Nanobody replacements against a bacterial pyrophosphokinase

A helix-borne arginine, positively charged and able to donate several hydrogen bonds, stood out at this site on 2-amino-4-hydroxy-6-hydroxymethyldihydropteridine pyrophosphokinase, a folate-pathway enzyme from Pseudomonadota. Every structure and binding outcome here was computed rather than measured.

Target sequence: MPQILLSLGSNIEPERNLRLAVRALREQFGQLSLSPVYRTPAVGFDGPSFLNLVAACQSGQSAAAIGKRLKALEDELGRSRGGAKFSSRSIDIDLLTYGDLCAGQGGPNIPRDEILRYAFVLKPLADLVGGQRHPCLKKTYAELWQAFGVTQEPSPVSFDWTGL

Starting nanobody: QVQLQESGGGLVQPGGSLRLSCAASGDISSFRLMGWYRQSPGKQRELVATIFIRGGAFHVYSVKGRFTISRENAKNAWYLQMNSLKPEDTGVYYCHALSGSHRDSWGQGTQVTVSS

In silico complex, binder last:
Amino acid sequence: MPQILLSLGSNIEPERNLRLAVRALREQFGQLSLSPVYRTPAVGFDGPSFLNLVAACQSGQSAAAIGKRLKALEDELGRSRGGAKFSSRSIDIDLLTYGDLCAGQGGPNIPRDEILRYAFVLKPLADLVGGQRHPCLKKTYAELWQAFGVTQEPSPVSFDWTGL
Amino acid sequence: QVQLQESGGGLVQPGGSLRLSCAASGDISSFRLMGWYRQSPGKQRELVATIFIRGGAFHVYSVKGRFTISRENAKNAWYLQMNSLKPEDTGVYYCHALSGSHRDSWGQGTQVTVSS
């Protein structure tokens, strides 16, 4: 079964919503390995800081089926927060990689370009699976992190996973 | 606001070569990474190669050994040397840059057609 890597992020009640997301992902995908959680400023808009992490698990579903399932989960978790008109964006869950798949123009957008663009994706990815290779570049995530060239590394924050 | 413009595309036979150039309107030493993407009609844009400010060049496996990304800071430009071209390399090629402030810049694209 292919290993899949997921990016999780939230800037609305992120402690609550990330816990809900991890519980739901474990129910759907089974055992889940988690990176440290990182606090990052919102990128591209004014807003609260995000909490971000990467998760790893295995799945026999296709990349397309996983993508649909993750979208449905985002929608369900947004609605389950209740009546706030902004709750529809309470969690982002993205499929980053699907096994060794390096999709060409005829496949899904996998691996995601965000891996190379954002410290809040690459740093937790390198922490969790730093010795594994990017499916298209064949360089390890640790090597990609070293090449990324931030002036200030993101710092992990404490996160309470108890009861999951 | 940095502007990017590609040049060097065209029609070429299988096995041929092309060199793409990306010219930037500003100093490229401030970019975190620079790269090339390509897109066939009706398909998603895909990474071809990238070069990081602190690291070397990285190429997707399907073009490794055939394509080489390079940069020339004095000319505010970077390049994609494409050798041993195949029909599946056909597409619109876009140059891309990411600034230290996480702003993406894209060129408008140059057509590469590999056809017998």

Numbering ran sequentially along each chain, without an antibody scheme. The arginine was the target's R117, which initially met the binder's CDR3. CDR1 and CDR2 lay around the target's F148, while the framework reached its Q105 and C136 loops. Every replacement was in the binder and was made on the current lead, at first the starting design.

L98E, in CDR3, was predicted to weaken binding. The leucine had packed against the target's R117, and the variant had no reliable pose. Glutamate might seem a natural partner for arginine, but the binder's D104 already formed that salt bridge, and a second acid may not have repaid the lost nonpolar contact.

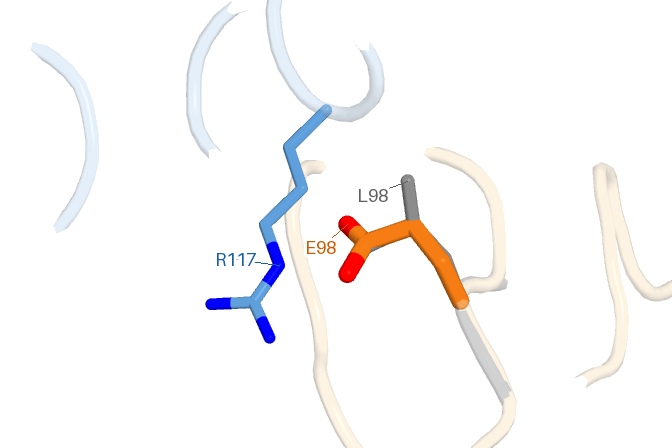
L98E overlaid on the earlier pose beside R117, with the old side chain gray, the new one orange and target residues blue. In every panel, a dashed line is a polar contact in that particular model; only those that persist from model to model count as bonds in the text.

With F58N+S99T, the modelled bond with the target was far weaker than in the current lead. F58, in CDR2, had covered the target's L137, K139, L144 and A147, a largely nonpolar patch, whereas S99 in CDR3 had no steady contact. No dependable pose emerged, and this pair alone could not separate the two effects.

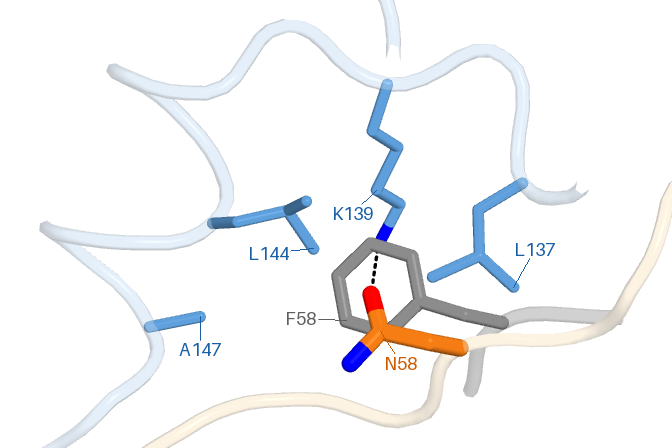
F58N with the target's L137, K139, L144 and A147.

The predicted outcome for F58W+H59R was a large loss, again without a trustworthy pose. In CDR2, H59 had only grazed the target's C136 and L137. Tryptophan may have crowded the patch under F58, or arginine may have been unwelcome near the target's K138 and K139.

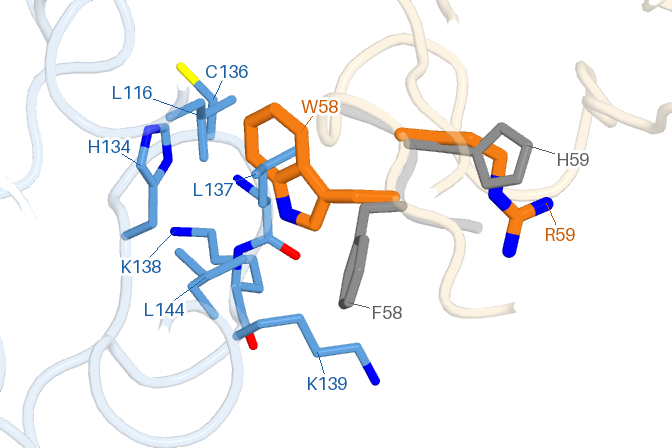
F58W+H59R overlaid on the earlier pose, near the target's C136, L137, K138, K139 and L144.

F52W brought a large drop in predicted affinity. This CDR2 phenylalanine had rested on the target's helical A147 and F148. The variant could not be placed confidently, which suggested that the larger ring did not fit there.

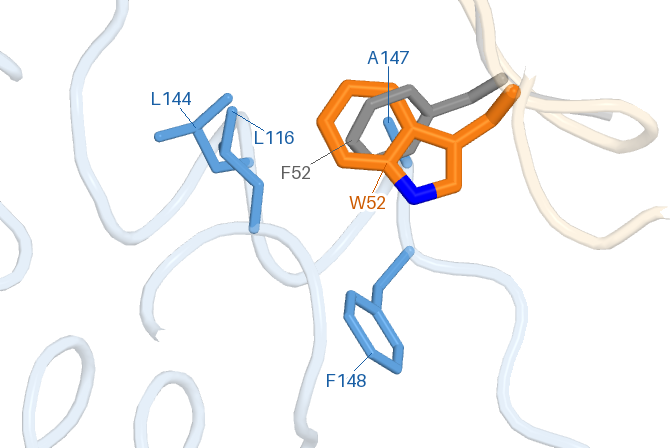
F52W with the target's L116, L144, A147 and F148.

F58N alone was predicted to weaken binding greatly and gave no reliable pose, so it was sufficient for a large loss without S99T. A small polar amide was probably a poor cover for the target's L137 and L144.

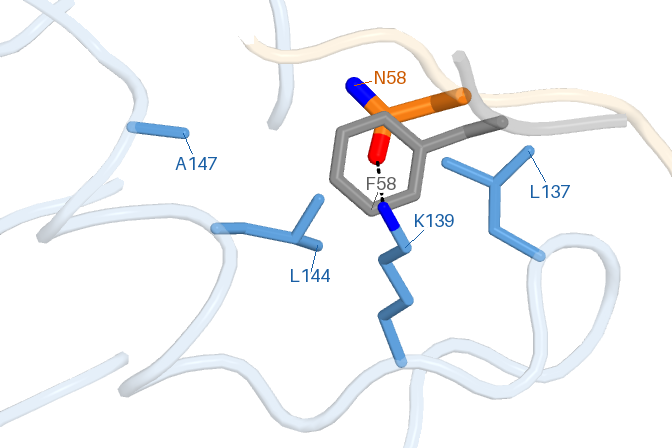
F58N facing the target's L137, K139, L144 and A147.

In the R54G+L98Y variant, modelled binding was far weaker than in the current lead. R54 in CDR2 had touched the target's G149, and L98 its R117. Glycine could have loosened the loop, or tyrosine could have fitted badly, but without a credible pose the cause stayed open.

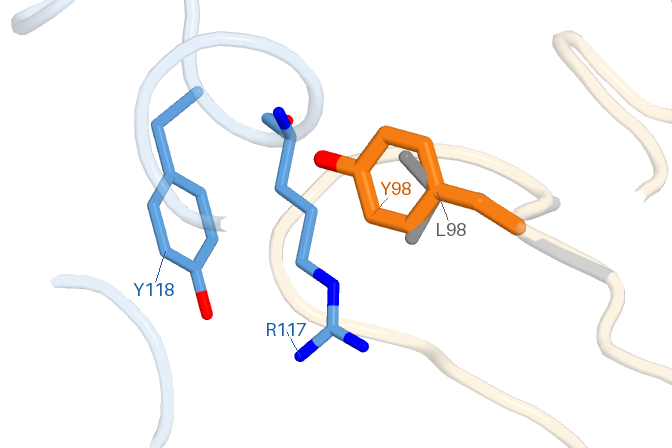
L98Y overlaid on the earlier pose beside the target's R117 and Y118.

For R32Y, the computed result was a large loss. This CDR1 arginine had packed on the target's F148 and hydrogen-bonded to the G149 backbone. No firm pose remained, perhaps because a rigid ring could not mimic arginine's flexible reach.

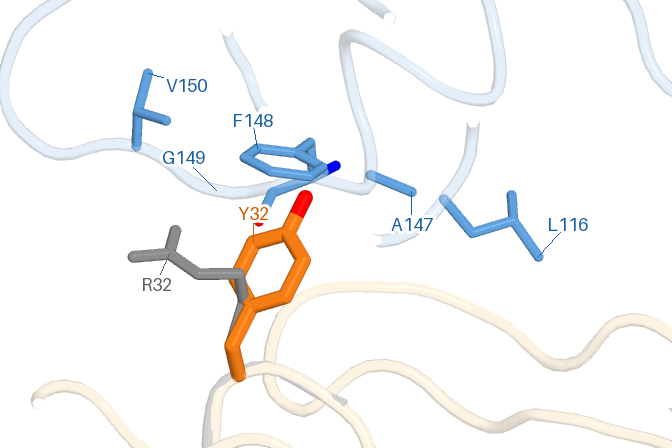
R32Y overlaid on the earlier pose near the target's L116, F148 and G149.

R54S+D104R lowered predicted affinity and left the pose uncertain. Besides changing the residue against the target's G149, it replaced the salt-bridge partner of R117 with a like charge. Repulsion was a plausible cause, though it was not isolated.

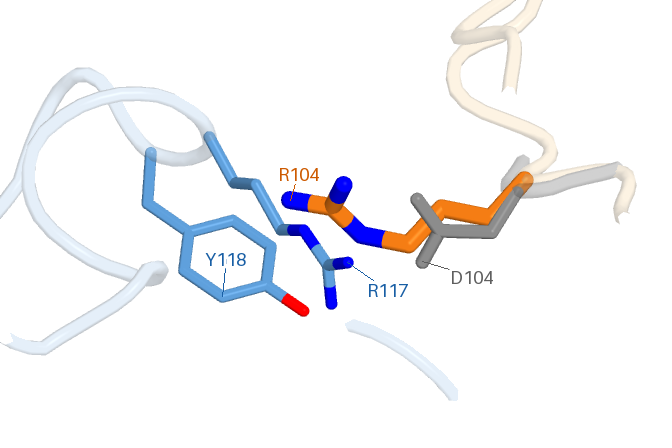
D104R overlaid on the earlier pose beside the target's R117 and Y118.

L33Q, in CDR1, was predicted to strengthen binding and became the current lead. Leucine had only brushed the target's L116, whereas glutamine hydrogen-bonded to its backbone. The binder's framework Y37 also gained a hydrogen bond to R117, and F52 added packing on L116 and L144. The amide apparently satisfied a polar group that leucine could not, helping its neighbours settle.

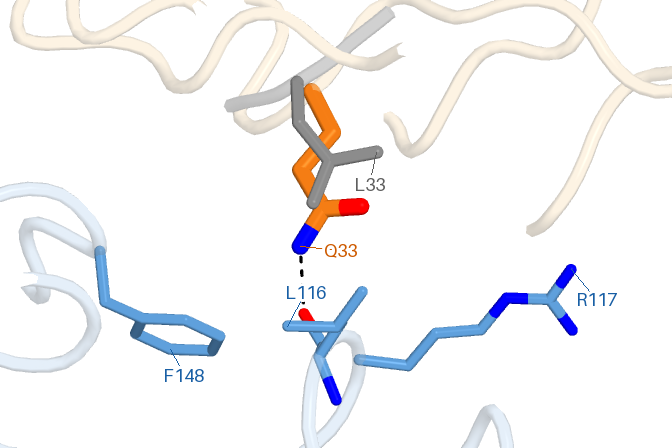
L33Q with the target's L116, R117 and F148.

With R32F+I53S, the modelled bond was weaker than in the current lead. F32 packed on the target's G149 and V150 but gave up arginine's hydrogen bond to the G149 backbone. In CDR2, S53 traded isoleucine's packing on G149 for a hydrogen bond to the F148 backbone. The binder's Y37 also lost its bond to R117, and the new contacts seemingly did not compensate.

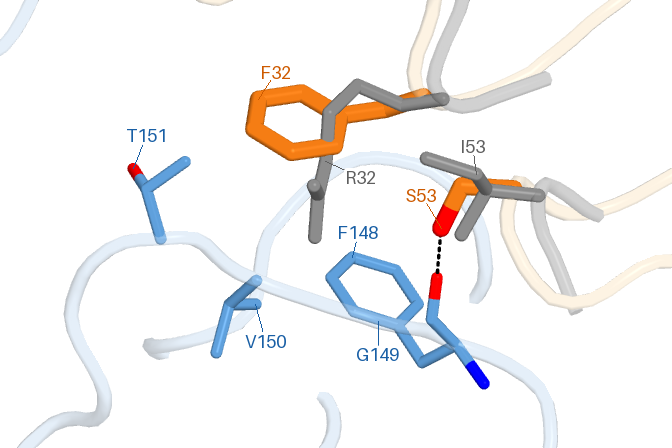
R32F+I53S with the target's F148, G149, V150 and T151.

The predicted outcome for F58Y was a large loss, although tyrosine touched the same target residues as phenylalanine. The framework lost hydrogen bonds from Y37 to the target's R117, S40 to Q105 and Q44 to G107. Its Y37 and L47 gained packing, but its R45 came near the like-charged R117. Accommodating the hydroxyl may have disturbed the wider fit, since the local contacts did not explain the loss.

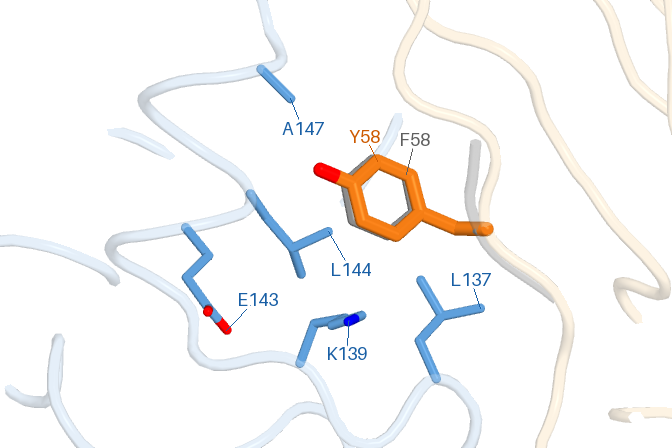
F58Y with the target's L137, K139, E143, L144 and A147.

F58I+L98V cut predicted affinity sharply, with no dependable pose. It removed the ring from the target's L137 and L144 patch and shortened a CDR3 residue that by then barely reached R117. Both new side chains were nonpolar, so shape may have mattered, at either position.

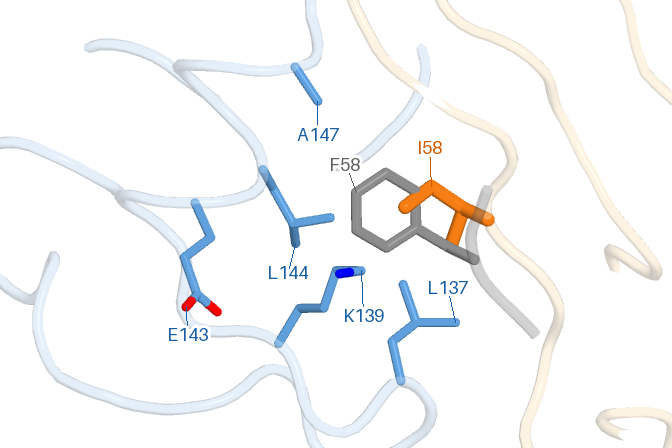
F58I with the target's L137, K139, L144 and A147.

F58S was predicted to weaken binding greatly and could not be placed reliably. Like asparagine, serine probably left the target's L137 and L144 without a nonpolar partner.

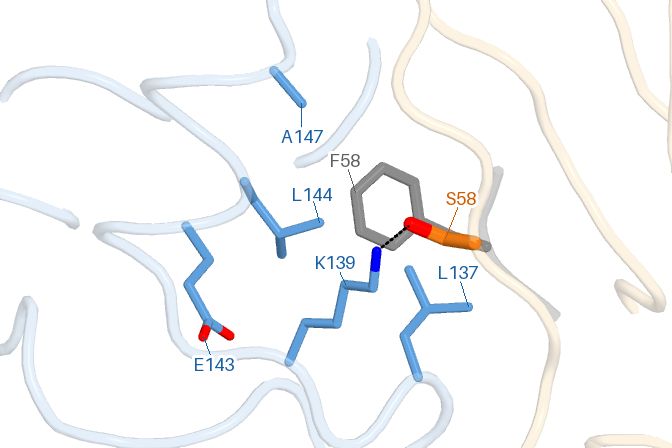
F58S facing the target's L137, K139, L144 and A147.

In the F58V+G100Y variant, modelled binding was stronger, making it the current lead. Valine kept packing on the target's K139 and L144 but no longer reached L137 or A147. Position 100, in CDR3, had no steady contact before or after, although nearby H102 gained a backbone hydrogen bond to the target's R117. The binder's R32, Q33 and Y37 lost their hydrogen bonds. These contacts did not explain the gain, and neither replacement could be credited alone.

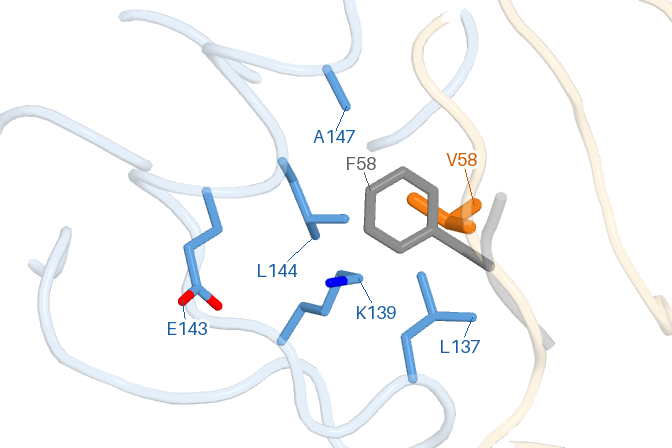
F58V with the target's L137, K139, L144 and A147.

For F52H+H102I, the computed result was a large loss with no convincing pose. F52 had packed on the target's A147 and F148, while H102 had lain against Y118 and bonded through its backbone to R117. A more polar ring at 52 may have suited that nonpolar surface poorly, or isoleucine may have altered CDR3.

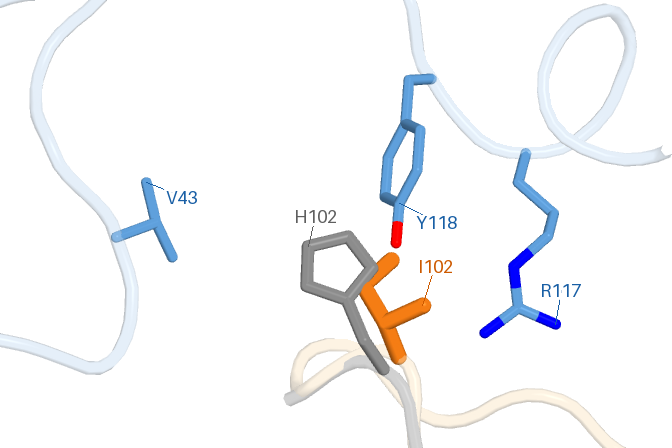
H102I overlaid on the earlier pose near the target's V43, R117 and Y118.

R54S+L98F raised predicted affinity and became the current lead. Serine exchanged packing on the target's G149 for hydrogen bonds to the A147 and F148 backbone, a fitting role for a small hydroxyl at a helix end. F98 extended leucine's contact with R117 to include Y118. The binder's Q33 and Y37 now bonded to R117 and F52 regained L116, while H102 lost its contacts. Either replacement could have contributed, and the gain suggested that D104R had been the liability in the earlier R54S pair.

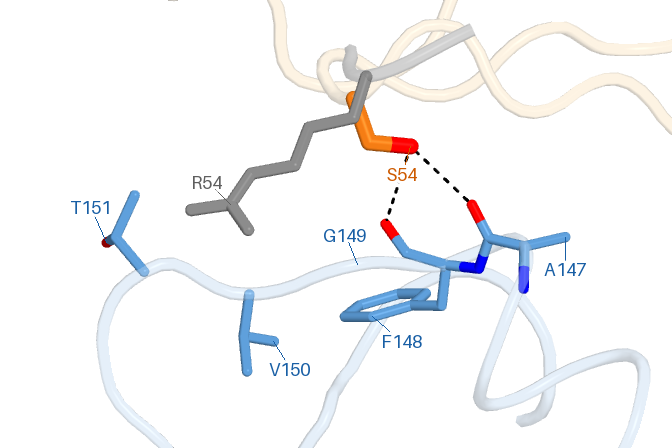
R54S with the target's A147, F148 and G149.

G56I+F98M was predicted to weaken binding greatly. In CDR2, isoleucine packed on the target's A147, which glycine had only skimmed, and methionine still touched R117 and Y118. However, the pose shifted. The binder's R32 gained contacts with R117 and F148, and Y100 with T151, but Q33 and Y37 lost their bonds to R117 and F52 left L116. Added bulk at 56 or the missing ring at 98 could have caused the move.

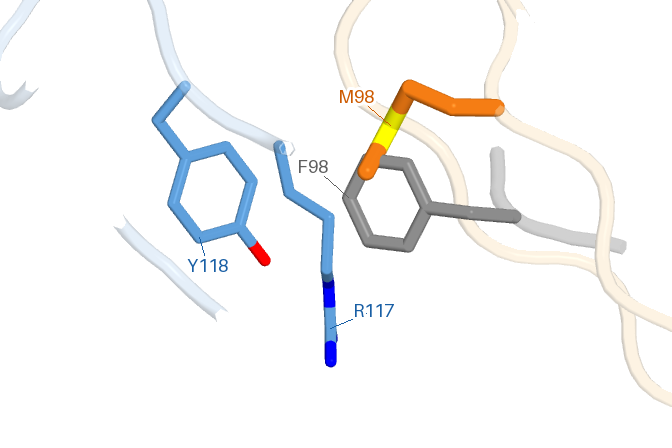
F98M with the target's R117 and Y118.

The best design carried L33Q+R54S+F58V+L98F+G100Y. It was predicted to bind far better than the start, with a confidently modelled interface.

Final nanobody: QVQLQESGGGLVQPGGSLRLSCAASGDISSFRQMGWYRQSPGKQRELVATIFISGGAVHVYSVKGRFTISRENAKNAWYLQMNSLKPEDTGVYYCHAFSYSHRDSWGQGTQVTVSS

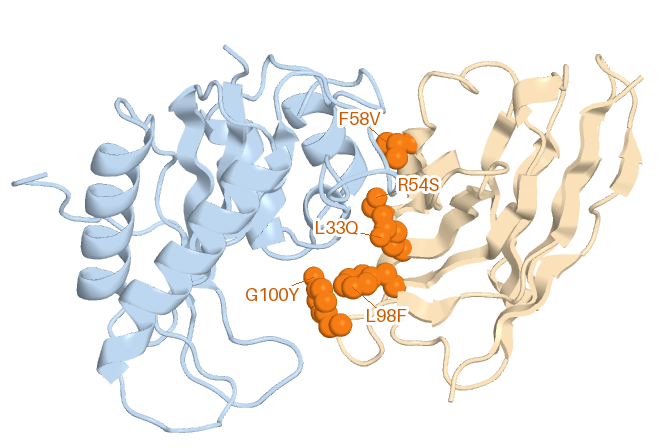
The final complex, with the target pale blue, the binder pale orange and side chains differing from the start as orange spheres.

Overall, the predictions favored surrounding the target's R117 with an acid at binder position 104, hydrogen-bonding side chains at Q33, Y37 and H96, and a phenylalanine at 98 that also reached Y118. In the final model, the binder's Y100 packed on the target's V43 and Y118. Along the neighbouring surface, they favored F52 on the target's L116, A147 and F148, a small hydroxyl at 54 for the backbone there, and a nonpolar residue at 58 over L137, K139 and L144, either phenylalanine or, alongside Y100, valine. The framework completed the interface, with Q44 on the target's Q105 and G106, V60 on C136, and Y61 bonding backbone to backbone with C136 and packing on K138.

The clearest things to avoid, by these predictions, were asparagine, serine or tyrosine at 58, tryptophan at 52, tyrosine at 32 and glutamate at 98. A positive charge at 104 also looked unfavorable, though it was only tested in a pair.